# Minibinder variants against a Lactobacillales integrative and conjugative element protein

Target sequence: MRLASESRQILDKLKDDVYNKLGYEVSYSSIVSQAVREYVPKKERIDWIKLKETAIPFSSLKQSNNWEYQTSLMLEEDVLILLSELQNFFLDVFQAKRIHRAFCVRLCLKAQFLLSNNDS

Starting binder, 80 residues: SNEEEAELERLEKELANLIREEAAKLRKEGGVSPMQIVDKLFDKAEEFIDKVKSPKFRKKLTERADFVVDEVFEELDRLQ

Computed backbone of the complex, before any changes:
């Protein structure tokens, strides 16, 4: 599974954060899986439309997009089931005929980035 | 095999170009929302993928279409 620019920027930032704190790299698959497992059970409590429309305040630096390689995410069966559940849930939320898996992943990553910063 | 990987890469590039060209066409025509464009892009991608004989390649191409459409969708949303 290959990820779009916003998802890639979030993943790279989260990966850098782990490396800076713990001194080793985590896989993109691990970060995605954690975000899906965290936020799909909370789907009814999240304003996904607002989340989609919220701009992420990145520095303007983008990682180079490597078109030569598919970033192959190997996701466990439980994560794939959760994504399927979120796809079905999003049909009503976004009034759509079809919701693709990468979109669900992107919004879970966006939730991880934006909502984890909502400590009070 | 190297020959299978090269053929899959060729098909993935052709599929990506097909999706991006259709997206540009639909944007220029107007009258459809980003979510409607996404639906039409998946229809176009499925037409291409259905012609591919290998079930393994069809699975890989479906994953590629998911990515390319989401990349387009992200750009469309940003430009709204």
């Amino acid at each position: 599974m290959r990820l779009a620019s916003e998802s890639r920027q979030i993943l790279d930032k989260l990966k850098d954060d782990v490396y800076n704190k713990l001194g080793y790299e985590v896989s993109y698959s691990s970060i995605v899986s954690q975000a899906v497992r965290e936020y799909v059970p909370k789907k009814e409590r999240i304003d996904w439309i607002k989340l989609k429309e919220t701009a992420i305040p990145f520095s303007s630096l983008k990682q180079s997009n490597n078109w030569e390689y598919q970033t192959s995410l190997m996701l466990e069966e439980d994560v794939l089931i959760l994504l399927s559940e979120l796809q079905n849930f999003f049909l009503d939320v976004f009034q759509a005929k079809r919701i693709h898996r990468a979109f669900c992943v992107r919004l879970c990553l966006k939730a991880q980035f934006l909502l984890s910063n909502n400590d009070s | 095999s190297n020959e299978e990987e090269a053929e899959l890469e060729r098909l993935e590039k052709e599929l990506a170009n097909l999706i991006r060209e259709e997206a540009a066409k639909l944007r220029k025509e107007g009258g459809v929302s980003p979510m409607q464009i996404v639906d039409k892009l998946f229809d176009k991608a499925e037409e291409f993928i259905d012609k591919v004989k290998s079930p393994k390649f069809r699975k890989k191409l479906t994953e590629r279409a998911d990515f390319v459409v989401d990349e387009v969708f992200e750009e469309l949303d940003r430009l709204q």

The site on this integrative and conjugative element protein comprised its N-terminal residues R2 to R8, K52, and a stretch from F94 to R106 that included the loop A96 to H100. It mixed basic side chains with hydrophobic ones, and the binder met it with helices 2 and 3. All structures and effects on binding here were computed, not measured. Each mutant was made from the template, meaning the best design so far, and compared with it.

1. E46H, R64E and D70E were made together. On helix 2, E46 had paired with target R98. On helix 3, R64 had sat near the like-charged target R2, and D70 had contacted target H100, A102 and R106. The mutant was expected to be a far stronger binder and became the template. H46 hydrogen-bonded to R98, E64 formed a salt bridge with R2, and E70 also reached target A4. Turning repulsion into attraction at 64 plausibly helped, though no edit was isolated.

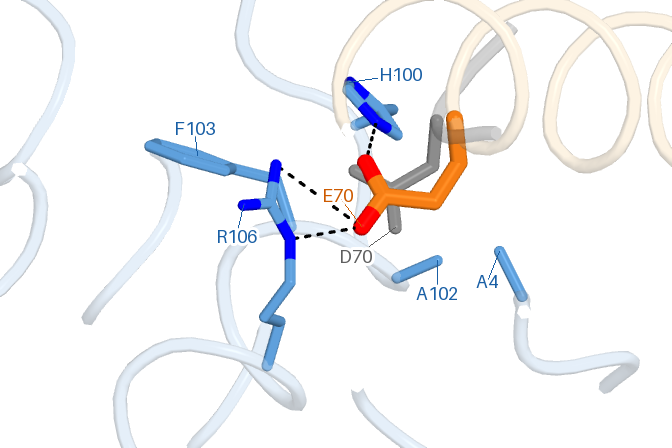
D70E among target A4, H100, A102 and R106, with the old side chain gray, the new one orange and target residues blue. Only one of the repeated predictions is pictured each time, with dashes for its possible hydrogen bonds; the text counts only contacts that most of the models share.

2. D39Q replaced a helix 2 aspartate that had formed salt bridges with target K97 and R98. A far stronger binder was expected, and the edit was carried forward. Q39 lay against target A96 and hydrogen-bonded to the backbone of K97 and R98, while binder M35 gained target F103. The longer amide, which can donate hydrogen bonds, probably suited this loop's backbone.

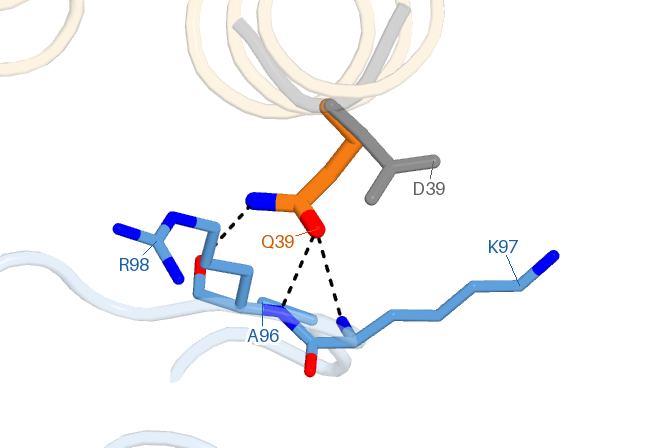
D39Q beside target A96, K97 and R98.

3. Q39V put a branched hydrophobic residue in place of the glutamine bonded to that backbone. This mutant was expected to be a much weaker binder. It could not be placed reliably on the target, perhaps because valine's side chain is short and cannot hydrogen-bond.

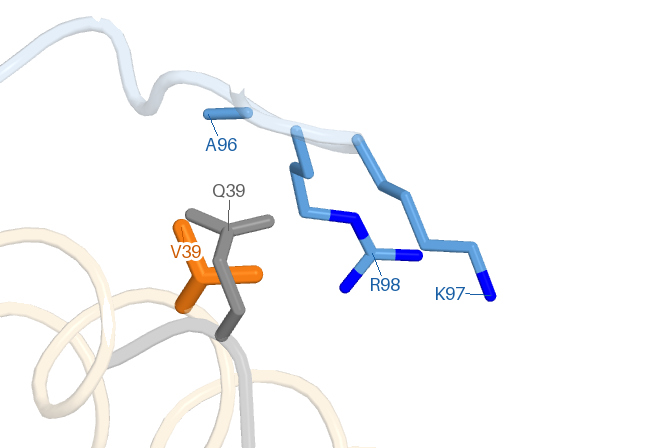
Q39V overlaid on the template's pose, near target A96, K97 and R98.

4. F73M and E74I changed helix 3, where F73 had touched target K52, H100 and F103, and E74 had bonded to target R106 and the backbone of S5 to S7. The expectation was a far weaker binder. The binder shifted, leaving M73 without a consistent partner and I74 against target F103. Losing the glutamate's polar bonds may have unseated it.

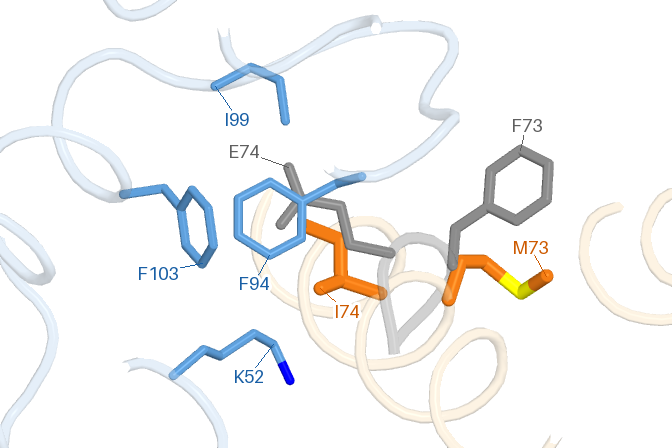
F73M and E74I near target K52, F94, I99 and F103, with the old binder overlaid on the new pose.

5. F42L and D77L introduced two leucines. F42 had rested on target R98 and H100, and D77 had paired with target K52 and R106. Together they were expected to give a much weaker binder. No dependable pose emerged, and the loss of the ring, the charge or both could have been responsible.

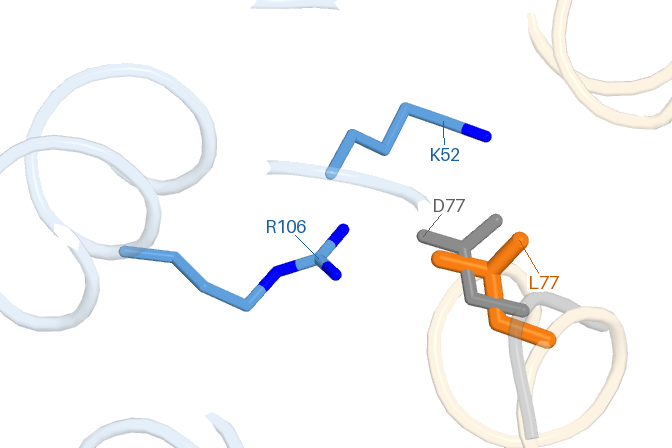
D77L overlaid on the template's pose, beside target K52 and R106.

6. E70R reversed the charge of a residue that had hydrogen-bonded to target H100 and paired with target R106. The result was expected to be a far weaker binder. Its position on the target was uncertain, but a bulky cation would probably crowd this spot and repel R106.

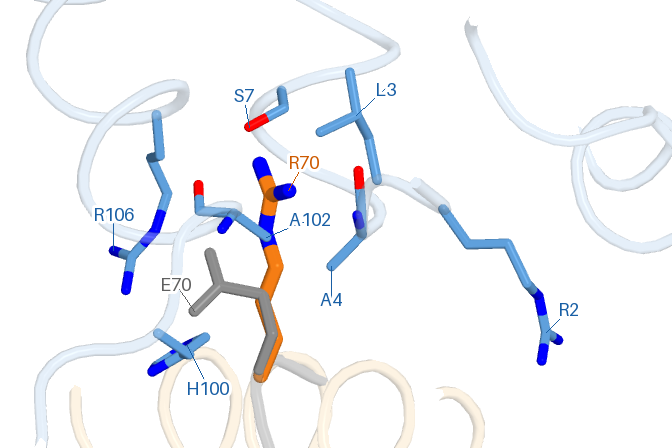
E70R overlaid on the template's pose, among target A4, H100, A102 and R106.

7. H46L and D77Y replaced a histidine lying against target R98 and the aspartate bridging target K52 and R106. A much weaker binder was expected. No convincing complex was predicted. As in mutant 5, the acid at 77 was gone, which suggested that it mattered, although it was never changed alone.

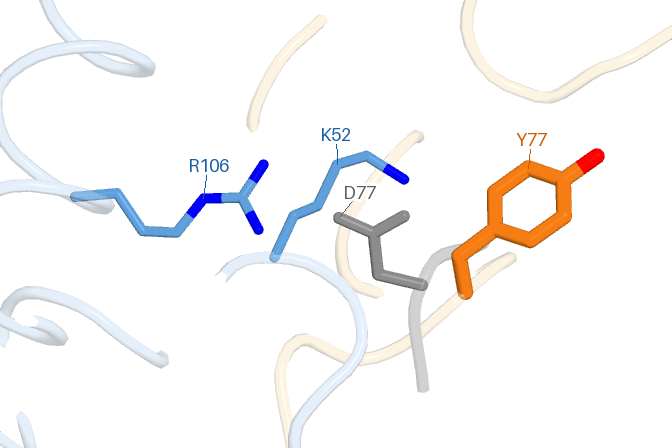
D77Y overlaid on the template's pose, beside target K52 and R106.

8. F67I and E71R faced the target's N-terminus, where binder F67 had covered R2 and L3 and binder E71 had touched A4. The pair was expected to make a far weaker binder. There was no trustworthy pose to inspect. Reduced packing and a new positive charge near target R2 and R8 were both possible causes.

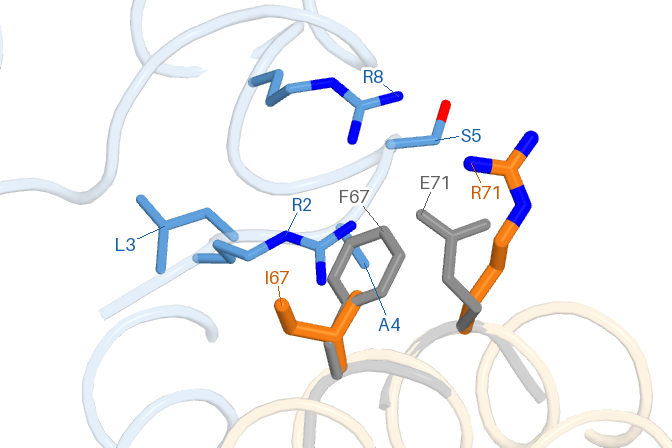
F67I and E71R overlaid on the template's pose, near target R2, L3, A4 and R8.

9. E74F exchanged the glutamate that held target R106 and the S5 to S7 backbone, despite lying near acidic target E6. This was expected to be a much weaker binder. It found no clear placement. Carboxylates suit the free backbone NH groups at the start of a helix, a role that neither phenylalanine nor the earlier isoleucine could fill, which probably explained the drop.

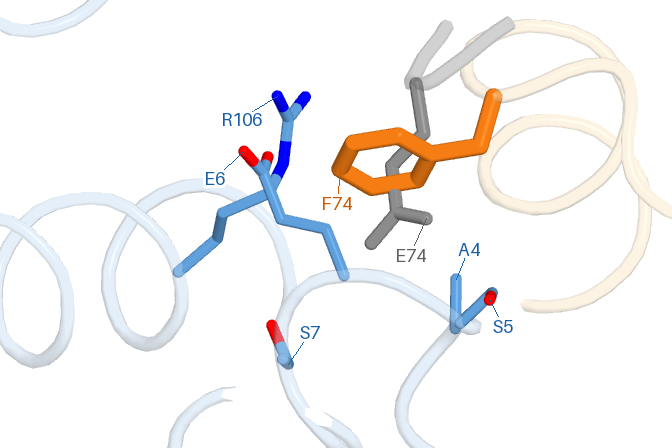
E74F overlaid on the template's pose, near target S5, E6, S7 and R106.

10. Q39S and F42T shortened two helix 2 residues, which had engaged target A96 to R98 and target R98 and H100, respectively. The mutant was expected to be a far weaker binder. S39 made a backbone hydrogen bond with R98, and T42 kept both neighbours and hydrogen-bonded to H100. However, binder M35 lost target A96, I99 and F103, so the smaller residues may have seated the helix less well.

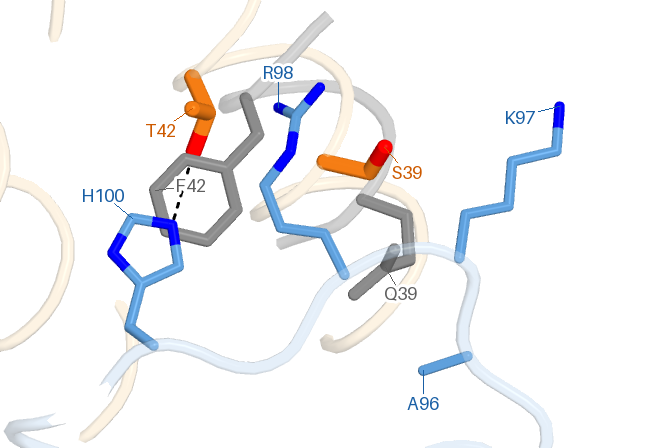
Q39S and F42T beside target A96, K97, R98 and H100.

11. E70D and F73D placed two aspartates on helix 3. E70 had contacted target A4, H100, A102, F103 and R106, and F73 had leaned on target K52, H100 and F103. A stronger binder was expected, and this mutant became the template. D70 kept all its predecessor's partners except F103, while D73 formed salt bridges with K52 and R106. An acid apparently suited that basic pair better than a ring did.

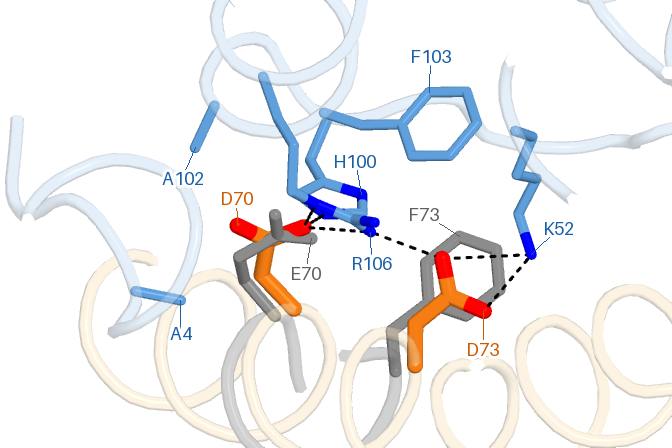
E70D and F73D among target K52, H100, F103 and R106.

12. M35E put a charge on helix 2 where methionine had nestled among target F94, A96, I99 and F103. It was expected to yield a much weaker binder. E35 lost those contacts and lay near target E53, probably trading hydrophobic burial for repulsion.

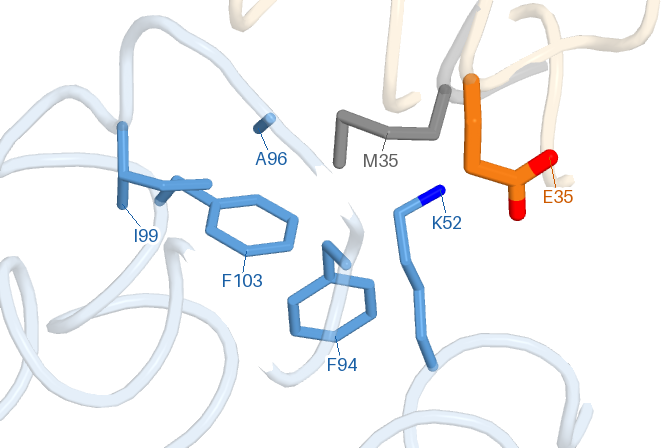
M35E beside target F94, A96, I99 and F103.

13. D73L substituted leucine for the aspartate paired with target K52 and R106. The mutant was expected to be a weaker binder. L73 rested against K52 and target F103, and binder E74 also lost its bridge to R106. Nonpolar contact here, as with the original phenylalanine, seemed worth less than charge pairing.

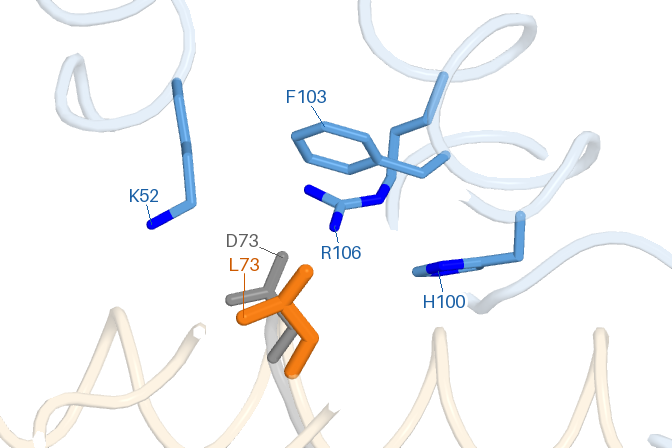
D73L among target K52, H100, F103 and R106.

14. E64L and D73S neutralized two acids, the first paired with target R2 and the second with target K52 and R106. The expected result was a far weaker binder. L64 only grazed R2, and S73 made just a hydrogen bond to R106. The missing salt bridges were the likely cause, though each edit's share was unknown.

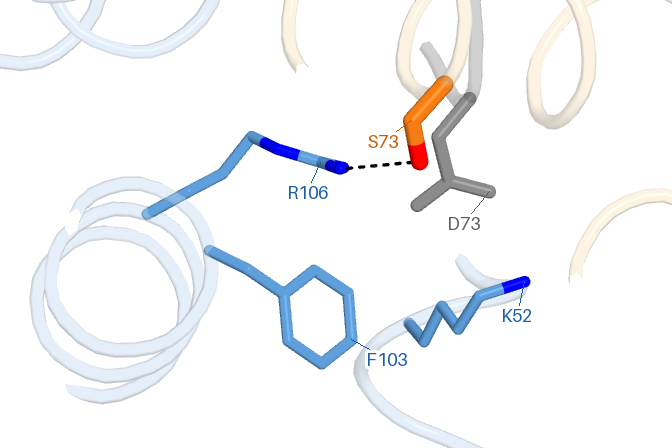
D73S beside target K52, F103 and R106.

15. E64N, D70N and E71A replaced three helix 3 acids. E64 had paired with target R2, D70 had contacted target A4, H100, A102 and R106, and E71 had touched A4. This combination was expected to be a much weaker binder. N64 and N70 hydrogen-bonded to R2 and R106, respectively, and A71 scarcely reached A4. Neutral hydrogen bonds appeared to be poor substitutes for the salt bridges.

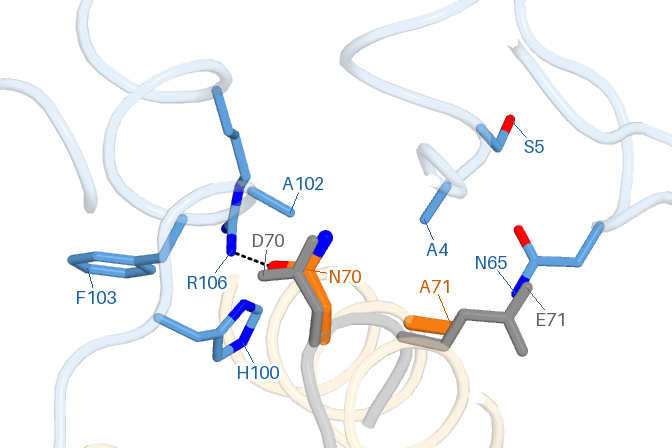
D70N and E71A among target A4, H100, A102 and R106.

16. D70E lengthened the acid touching target A4, H100, A102 and R106. The mutant was expected to bind about as strongly as the template, which was retained. E70 kept the same partners, so charge seemed to matter more than length. This also pointed to F73D as the source of the gain in mutant 11.

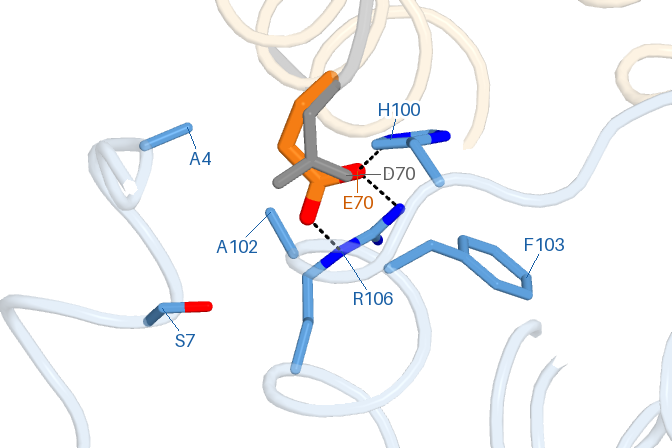
D70E among target A4, H100, A102 and R106.

The best design was mutant 11, which carried D39Q, E46H, R64E and F73D, with position 70 back at aspartate. It had a confidently predicted interface and was expected to be a far stronger binder than the start.

Final sequence: SNEEEAELERLEKELANLIREEAAKLRKEGGVSPMQIVQKLFDKAHEFIDKVKSPKFRKKLTEEADFVVDEVDEELDRLQ

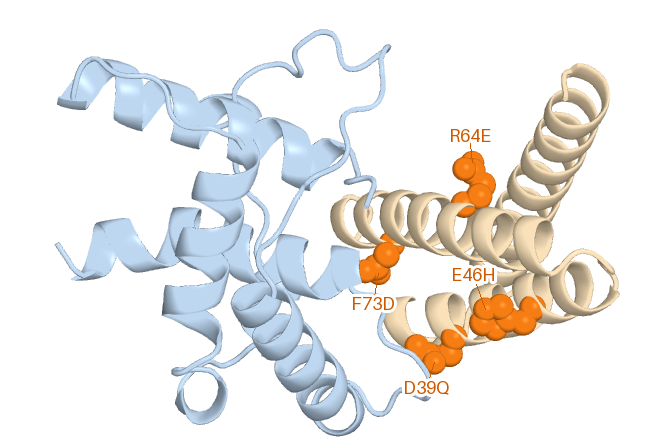
The whole final complex, with the target pale blue, the binder pale orange and side chains that differ from the start as orange spheres.

On helix 2, the predictions favored hydrophobic M35 in the target's F94, A96, I99 and F103 patch, and glutamine at 39 to bond with the backbone of target K97 and R98. On helix 3, they favored an acidic face: E64 opposite target R2, either acid at 70 for target H100 and R106, D73 and probably D77 for target K52 and R106, and E74 for the backbone of target S5 and E6. They also supported keeping the binder's aromatic F42 and F67, though these were changed only alongside other edits. The changes they disfavored were an acid at 35, short side chains at 39, hydrophobic residues at 73 or 74, and neutral or positive replacements for the interface acids of helix 3.